# Designing a minibinder against an Aha1-like domain

A binder at this site has to cover greasy side chains while accommodating the acidic and polar groups around them. Leucine, methionine, valine and aromatic residues lie among loops carrying aspartates and exposed backbone. Burying the first kind is generally favorable, whereas burying the second costs energy unless new hydrogen bonds replace those made with water.

The target is an Activator of Hsp90 ATPase homologue 1/2-like C-terminal domain-containing protein, possibly just one domain of it. All structures and outcomes here are computed predictions, not laboratory measurements.

Target sequence: MTAAGSGRVDEASRLVAAAPRDVYRALVDQDALVAWLPPEGMTGHFERFDLRPGGGYRMVLAYDDPHADPGKTGEGTDVVDVAIVDLVPDRSVVQQVDFASDDPAFTGTMTMTWTVEPAGDGARVTVRATGVPSGISPEDHAAGMASSLAHLDAYVTSRS

Starting minibinder, 77 residues: SYVTYEEVKELYEKARALFDKVKDKNPELAKKIDKKLRKIRRLLIRAQSGMMFVTQEEMEDMREELLKIIKELEENQ

This is the structural model for those sequences.
């Protein structure tokens, strides 16, 4: 395959000791997303937030820099634009990210599906990505999604 | 075939450890290398993030740059 992601599914899953509706709320609530979505080493805020099918969000992320002088943040910012394709309350969020690059290994539209399934007294949360650009390592992407699930878990269980 | 986050992270940690040994001996070299290591750290955060991404070309460039940094630091220990 010329694109490593054409039949490829990148995924991660985690059992979370929180009710499905509390997990779902953390996937769609603006304050929750600011708290858990930025990776370790970054902080974020929304320039735009419209969490509905046909809407989306734009998060601006700033790097911290533990090697800089005290009190300084890191240099630069990143922007993440996400389109919301579909929502099923308490069950799923379908998102899309467009990659616009001169590098064909880093172009196209990635679909990310978050699902929340009841599991005992808690929930199994799965994030599944399709249409992943071929230039993204499947191992690294799955590890990144697993890291995001760990942050989600910590967020929801600390508040329940 | 892929250059992975774990491979580059291992090199980055080695480079940072060597940097700590050298930084007071050669301040001008240390300033230049620190700037490069901070840029690499930002890309590593992206590579593991699950929401931002780094291309394989960028991963390969980081690996090569870290190997050069490690060699330069070892020569200045």
């Amino acid at each position: 395959m010329t694109a490593a992601g054409s039949g490829r599914v990148d995924e991660a899953s985690r059992l979370v000791a929180a009710a499905p509706r509390d997990v779902y709320r953390a996937l769609v609530d603006q304050d929750a997303l600011v708290a858990w979505l930025p990776p370790e080493g970054m902080t974020g805020h929304f320039e735009r937030f419209d969490l509905r099918p046909g809407g989306g969000y734009r998060m601006v992320l700033a790097y911290d820099d533990p090697h800089a002088d005290p009190g300084k943040t890191g240099e630069g910012t990143d922007v993440v634009d996400v389109a919301i394709v579909d929502l099923v309350p308490d069950r799923s969020v379908v998102q899309q990210v467009d990659f616009a690059s001169d590098d064909p290994a880093f172009t196209g539209t990635m679909t990310m599906t978050w699902t929340v399934e009841p599991a005992g007294d808690g929930a199994r949360v799965t994030v599944r990505a399709t249409g992943v650009p071929s230039g993204i390592s499947p191992e690294d992407h799955a590890a990144g999604m697993a890291s995001s699930l760990a942050h989600l878990d910590a967020y929801v269980t600390s508040r329940s | 075939s892929y250059v992975t986050y774990e491979e580059v992270k291992e090199l980055y940690e080695k480079a940072r450890a060597l940097f700590d040994k050298v930084k007071d001996k050669n301040p001008e070299l240390a300033k230049k290398i620190d700037k490069k290591l901070r840029k690499i750290r930002r890309l590593l955060i992206r590579a593991q993030s699950g929401m931002m991404f780094v291309t394989q070309e960028e991963m390969e460039d980081m690996r090569e740059e870290l190997l050069k940094i490690i060699k330069e630091l070892e020569e200045n220990q």

The binder meets the target mainly through its second helix and the loop that follows. Each mutant carries one or more swaps in the binder and is compared with the current lead, the best design so far.

## 1. Y2F+Y5F+M52Q

Near the binder's N-terminus, Tyr2 hydrogen-bonds to the backbone of target Ser134, and Tyr5 uses its own backbone to bond to target Asp140. Binder Met52, in the loop, nestles among the target's Pro39, Met42, Leu61, Asp78 and Val80.

Predicted affinity is far lower, so the starting design remains the current lead. Phe5 keeps its bond, but Phe2 cannot. Gln52 hydrogen-bonds to Asp78 while leaving Pro39, Met42 and Leu61. A polar amide probably suits this greasy patch poorly, although the missing Tyr2 hydroxyl may also matter.

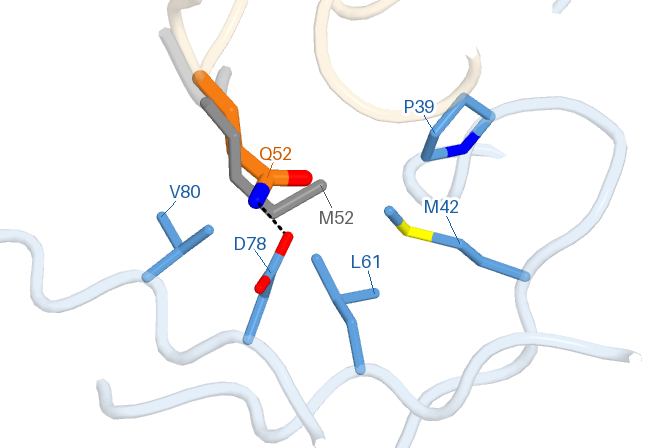
M52Q beside target Pro39, Met42, Leu61, Asp78 and Val80, with the old side chain gray, the new one orange and target residues blue. Here and below, any dashes link polar atoms that lie close in one sampled model; the text follows the consensus of the predictions, so the two can differ.

## 2. R41A+Q48L+M51K

On helix 2, binder Arg41 forms a salt bridge with target Asp64, and Gln48 grazes target Gly144 and Ser147. The binder's Met51 rests against target Leu37 and Val80.

This mutant has much lower predicted affinity, and the model cannot place it reliably. Putting a charged lysine against hydrophobic residues is a plausible cause, but the swaps cannot be separated.

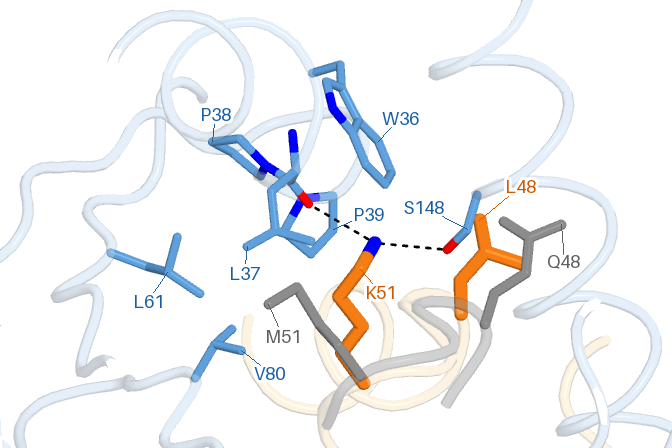
M51K and Q48L with target Trp36, Leu37, Pro39, Leu61 and Val80.

## 3. M51I

Binder Met51, the loop residue touching target Leu37 and Val80, becomes isoleucine.

Predicted affinity is higher, and this mutant becomes the current lead. Ile51 touches the same partners, while binder Arg38 loses some contact with target Asp65, so the contacts do not explain the gain. A branched, less flexible side chain may give up less freedom on binding.

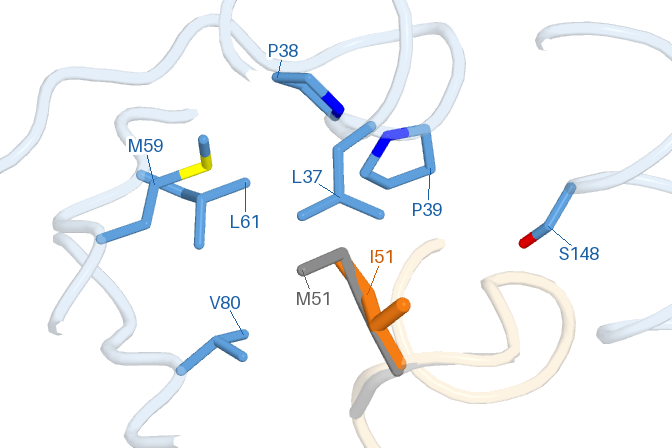
M51I with target Leu37, Pro39, Met59, Leu61 and Val80.

## 4. R42H+G50P+T55S

Binder Arg42 lies against target Tyr63. In the binder's loop, Gly50 skims target Met112, Gly144, Met145 and Ser148, and Thr55 touches target Phe106.

The result is lower predicted affinity. His42 and Ser55 keep the old partners, and Pro50 presses against Gly144 and Met145, with a backbone hydrogen bond to target His141. However, binder Ile45 and Ser49 leave target Pro39, and Ser49 loses its backbone bond to Ser148. Rigid proline may reshape a turn that glycine accommodates easily.

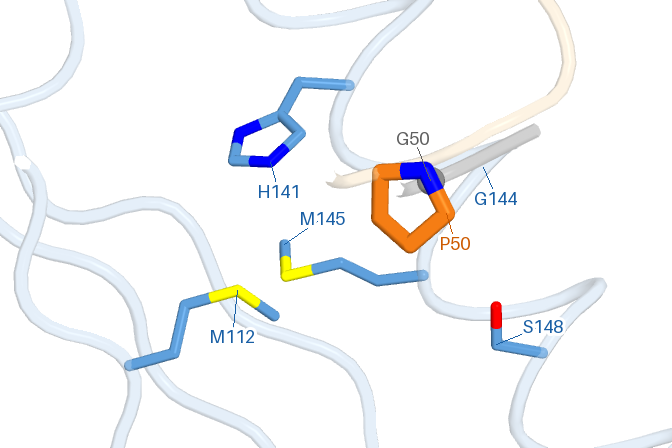
G50P with target Met112, His141, Gly144, Met145 and Ser148.

## 5. R46P

In the current lead, Arg46 on the binder's second helix forms a salt bridge with target Asp78.

Predicted affinity falls. Pro46 touches target Tyr63 instead, the bridge disappears, and binder Arg38, Arg41 and Ile45 also lose contacts. Proline lacks the backbone NH that a helix needs, so local distortion is a likely cause.

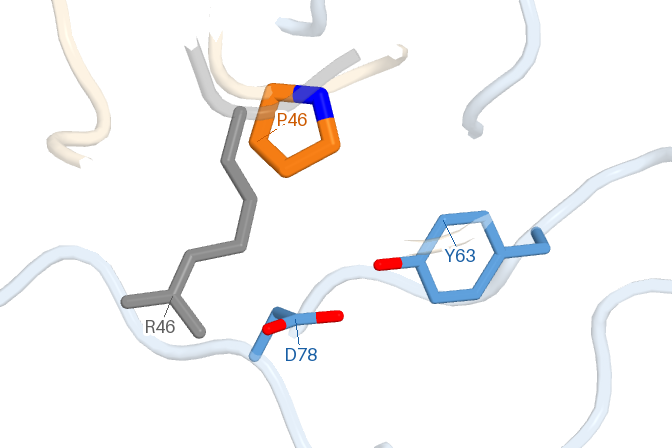
R46P with target Tyr63 and Asp78.

## 6. R16S+R42H+T55S

Arg16, on the binder's first helix, hydrogen-bonds to target His67. Binder Arg42 and Thr55 touch target Tyr63 and Phe106, respectively.

The model gives higher predicted affinity, and all three swaps join M51I in the current lead. Ser16 has no lasting target contact, and Ser55 stays on Phe106. His42 keeps Tyr63 and adds a hydrogen bond to target Asp65, which also forms a salt bridge with binder Arg41. Binder Gln56 gains a backbone-to-backbone bond with target Gly135.

The compact histidine may fit well between ring and carboxylate, though no swap can take sole credit. Mutant 4 shares two of these swaps, which casts suspicion on its proline, but it also lacks R16S.

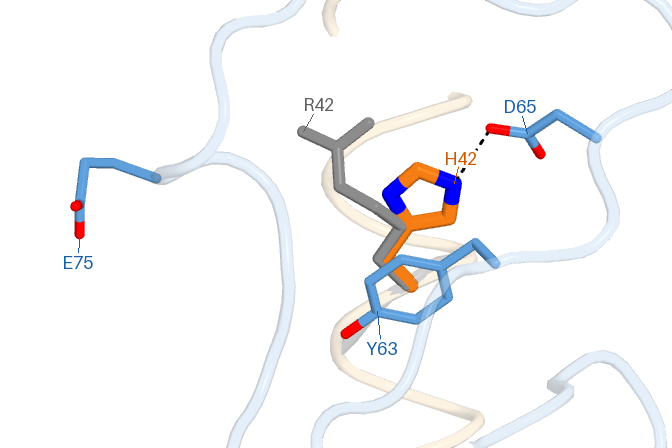
R42H with target Tyr63, Asp65 and Glu75.

## 7. Q48M

Binder Gln48, on helix 2, only brushes target Gly144 and Ser147.

Predicted affinity is essentially unchanged, and the current lead stays. Met48 reaches target Ala143, but so small a hydrophobic partner probably offers little surface to bury.

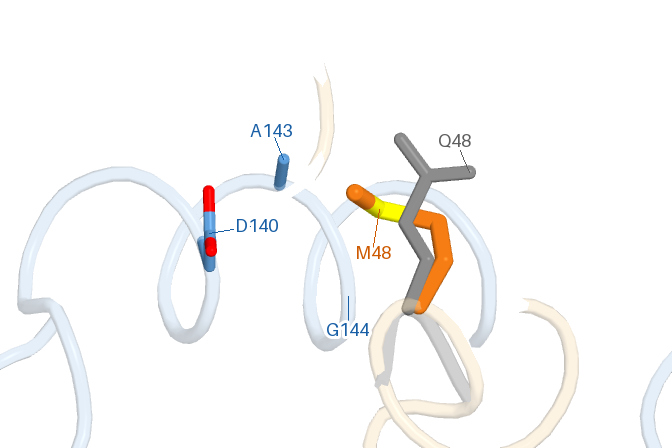
Q48M with target Asp140, Ala143 and Gly144.

## 8. R46Y

The binder's Arg46 lies along target Asp78 and pairs with its charge.

With tyrosine here, predicted affinity holds steady, and the swap is not kept. Tyr46 hydrogen-bonds to Asp78 and meets target Met42 and Leu61, while binder His42 gains bonds to target Tyr63 and Asp78. Binder Arg41, Ile45 and Ser49 lose contacts, so gains and losses may cancel. The positive charge at position 46 appears replaceable.

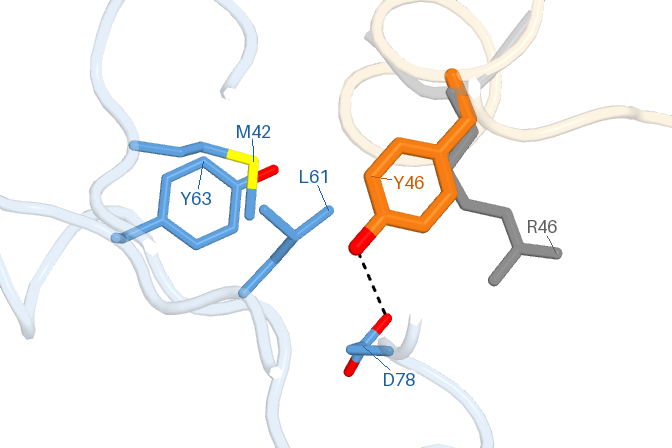
R46Y with target Met42, Leu61, Tyr63 and Asp78.

## 9. Q48H+F53L+V54A

Binder Phe53 sits in a pocket formed by target Phe99, Phe106, Met110, Ile136 and His141. Binder Gln48 lightly touches target Gly144 and Ser147, as Val54 does target Phe106 and Gly135.

Predicted affinity drops sharply. His48 and Ala54 remain marginal, Leu53 no longer reaches Phe106, and binder Ser49 loses its bond to target Ser148. The smaller, nonaromatic leucine probably underfills the pocket, although its effect is not isolated.

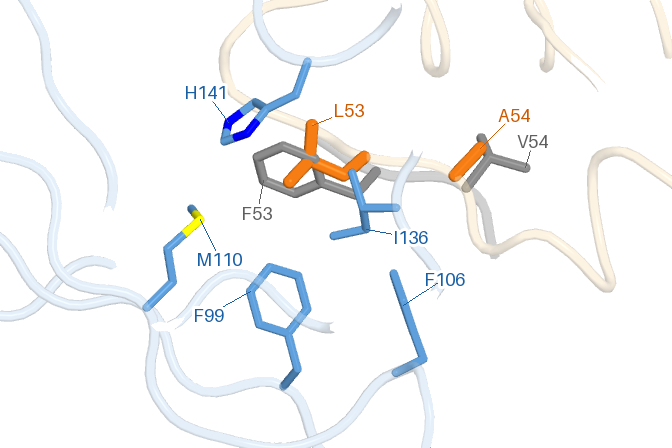
F53L and V54A with target Phe99, Phe106, Met110, Ile136 and His141.

## 10. M52L

The binder's Met52 spans target Pro39, Met42, Leu61, Asp78 and Val80.

Leucine leaves predicted affinity about level, so methionine stays. Leu52 retains these partners except Pro39. Binder Gly50 gains a backbone bond with target Gly144 as Ser49 loses its bond to target Ser148. Taken with mutant 1, this suggests that hydrophobic character matters more here than exact shape.

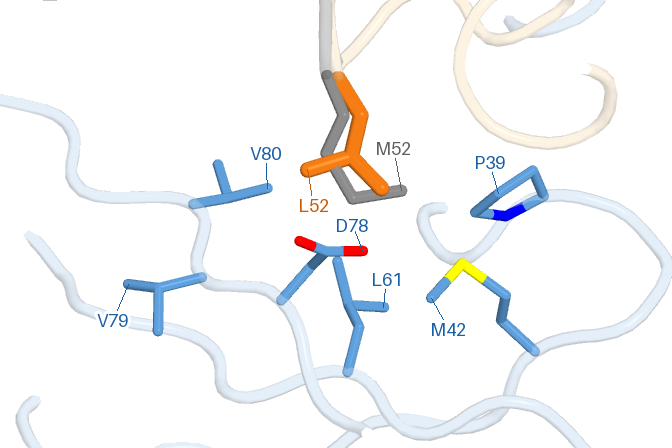
M52L with target Pro39, Met42, Leu61, Asp78 and Val80.

## 11. Q48T+V54Y+S55Y

Binder Gln48 and Val54 lie at the margin, near target Ser147 and Gly135 respectively, while Ser55 touches target Phe106.

A large loss of predicted affinity follows. Thr48 stays marginal, Tyr54 finds no stable partner, and Tyr55 meets Phe106 and target Ile136. The binder shifts, pulling its Ile45 off target Met42 and Tyr63. The added rings may be too bulky for the loop to sit as before.

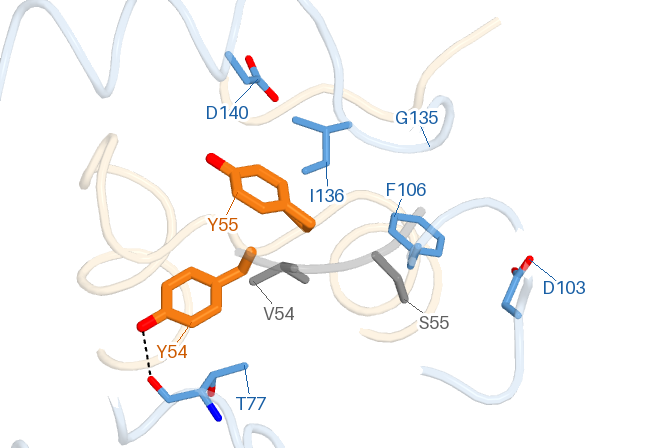
S55Y and V54Y with target Asp103, Phe106, Gly135 and Ile136.

## 12. R41Y+R46Y+Q48N

Along the binder's second helix, Arg41 and Arg46 form salt bridges with target Asp65 and Asp78, respectively, and Gln48 skims target Gly144 and Ser147.

Predicted affinity scarcely moves, and the current lead stands. Tyr41 makes no consistent contact, Asn48 stays peripheral, and Tyr46 again bonds to Asp78 while touching target Met42 and Leu61. The resemblance to mutant 8 suggests that the side chains at 41 and 48 contribute little.

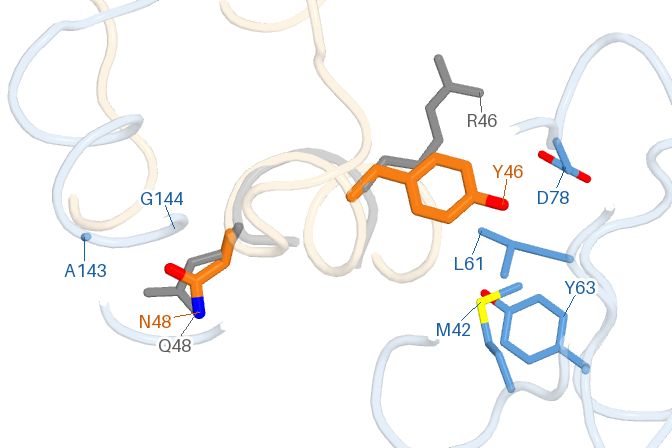
R46Y and Q48N with target Met42, Leu61, Tyr63, Asp78, Ala143 and Gly144.

## 13. R38L

Binder Arg38, earlier in helix 2, has only a glancing contact with target His67.

There is no real change in predicted affinity, and the swap is dropped. Leu38 does not engage the target, and binder Arg41 loses its bridge to target Asp65. This edge of the interface seems to carry little load.

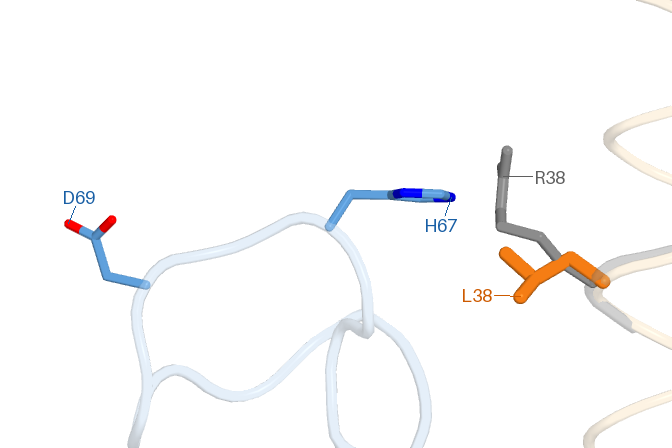
R38L with target His67 and Asp69.

## 14. F53H+S55A+Q56N

The binder's Phe53 fills the pocket that includes target Phe106 and Met110, and its Ser55 also touches Phe106. Gln56, on binder helix 3, shares a backbone hydrogen bond with target Gly135.

Predicted affinity comes out lower. Ala55 keeps Phe106 and Asn56 keeps the backbone bond, but His53 loses Met110. Binder Met52 also leaves target Val80, and Ser49 loses its bond to target Ser148. A smaller, more polar ring probably matches the pocket less well, though the other swaps may contribute.

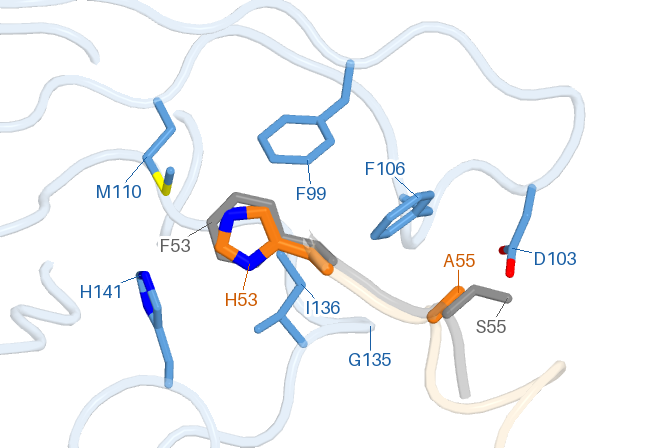
F53H and S55A with target Phe99, Phe106, Met110, Ile136 and His141.

## 15. R46K

Binder Arg46, which contacts target Asp78 and forms a salt bridge with it, becomes lysine.

The two designs have similar predicted affinity, so arginine stays. Lys46 preserves the bridge with less surface contact. Since tyrosine also serves, this position seems to accept varied partners for Asp78.

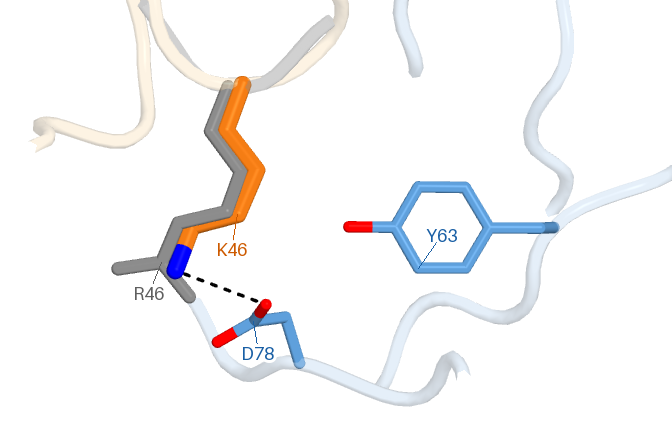
R46K with target Tyr63 and Asp78.

## 16. H42Y+I45L+R46M

These binder residues share a face of helix 2. His42 touches target Tyr63 and bonds to Asp65, Ile45 lies against target Pro39, Met42 and Tyr63, and Arg46 pairs with target Asp78.

Predicted affinity is far lower, with no trustworthy bound structure to inspect. Methionine cannot offer Asp78 a comparable polar partner, and the other swaps change the shape presented to Tyr63. Any of these could be responsible.

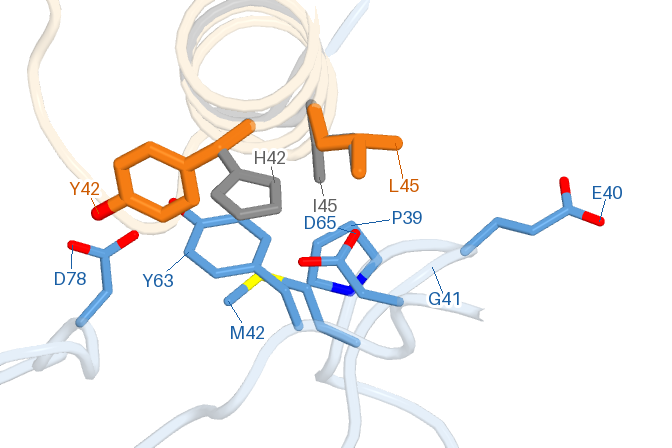
H42Y and I45L, laid onto the current lead's pose, with target Pro39, Met42, Tyr63, Asp65 and Asp78.

## 17. H42F+S49D+F53Y

Binder His42 hydrogen-bonds to target Asp65. Binder Ser49 touches target Pro39 and bonds through its backbone to Ser148, while Phe53 occupies the pocket beside target Phe99 and Met110.

This combination lowers predicted affinity. Phe42 still touches Asp65 but cannot hydrogen-bond to it. Asp49 trades the Ser148 bond for bonds to target Ser147 and His151, and Tyr53 keeps the pocket contacts. Binder Met52 leaves target Val80. Stripping water from the new carboxylate and hydroxyl may cost more than the new bonds repay.

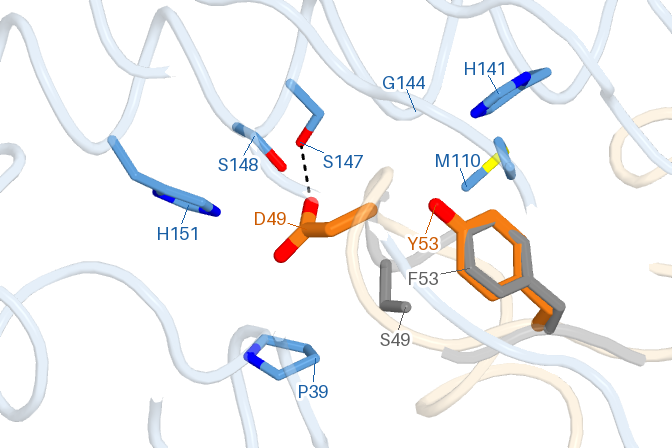
F53Y and S49D with target Pro39, Met110, His141, Ser147, Ser148 and His151.

## 18. I45L+S49M+F53I

The binder's Ile45 and Ser49 both touch target Pro39, with Ser49 also bonded to target Ser148. Binder Phe53 reaches target Phe99, Phe106, Met110, Ile136 and His141.

Predicted affinity is much lower. The binder shifts: Leu45 leaves Pro39, Met49 reaches target Leu37 and Leu61 but loses the Ser148 bond, and Ile53 holds only Ile136 and His141. An underfilled pocket and extra bulk at position 49 plausibly combine to unseat the loop.

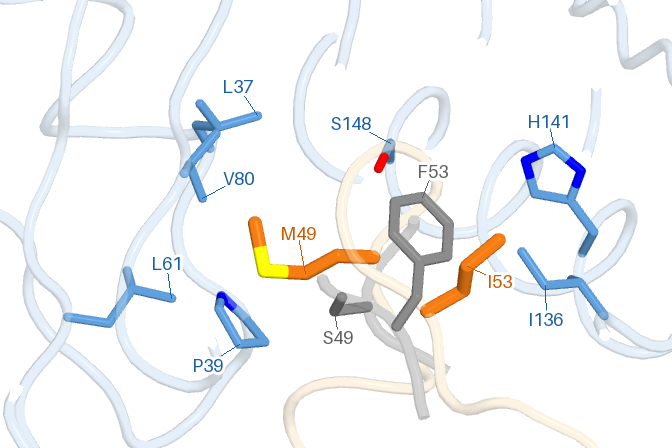
F53I and S49M with target Leu37, Pro39, Leu61, Ile136, His141 and Ser148.

## 19. R41E

Binder Arg41 forms a salt bridge with target Asp65, and the swap reverses its charge.

Predicted affinity stays about the same, and the current lead is retained. Glu41 sits near Asp65 without an evident penalty, perhaps because water screens the like charges. As in mutants 12 and 13, the bridge appears dispensable.

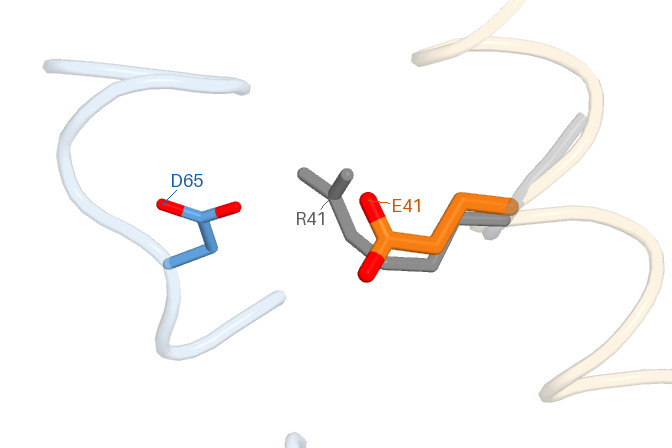
R41E with target Asp65.

## The resulting design

The best design is mutant 6, carrying R16S+R42H+M51I+T55S. Its predicted affinity is far higher than the starting design's, and its interface is modelled with confidence.

Final sequence: SYVTYEEVKELYEKASALFDKVKDKNPELAKKIDKKLRKIRHLLIRAQSGIMFVSQEEMEDMREELLKIIKELEENQ

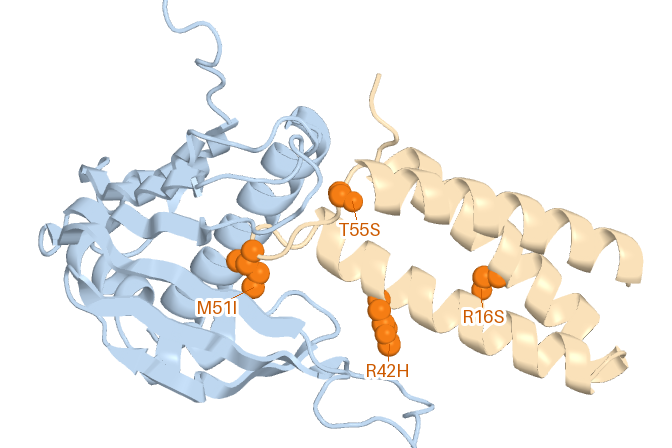
The final complex, with the target pale blue, the binder pale orange and side chains that differ from the start as orange spheres.

## What this target wants from a binder

The predictions favor a hydrophobic loop at binder positions 51 to 53. Isoleucine at 51, against target Leu37 and Val80, is the only improvement traced to a single swap. Methionine or leucine at 52 suits the patch around target Met42 and Leu61. Phenylalanine is favored at 53, in the pocket lined by target Phe99, Phe106 and Met110: every replacement accompanies lower predicted affinity, though always alongside other swaps.

On helix 2, the predictions favor Ile45 against target Pro39 and Tyr63, and His42 beside target Tyr63 and Asp65, again on evidence from combined swaps. Position 46 accepts arginine, lysine or tyrosine as a partner for target Asp78. The best design also keeps small residues at 49, 50 and 55, and hydrogen bonds from Tyr2, Tyr5 and Gln56 to target Ser134, Asp140 and Gly135, respectively. Binder positions 38, 41 and 48 tolerate some substitutions without a predicted gain.

The predictions argue against proline at 46 and, less directly, against proline at 50, charged or polar side chains at 51 to 53, and added bulk at 49, 54 and 55. They favor a close hydrophobic fit in the loop over extra contacts at the rim.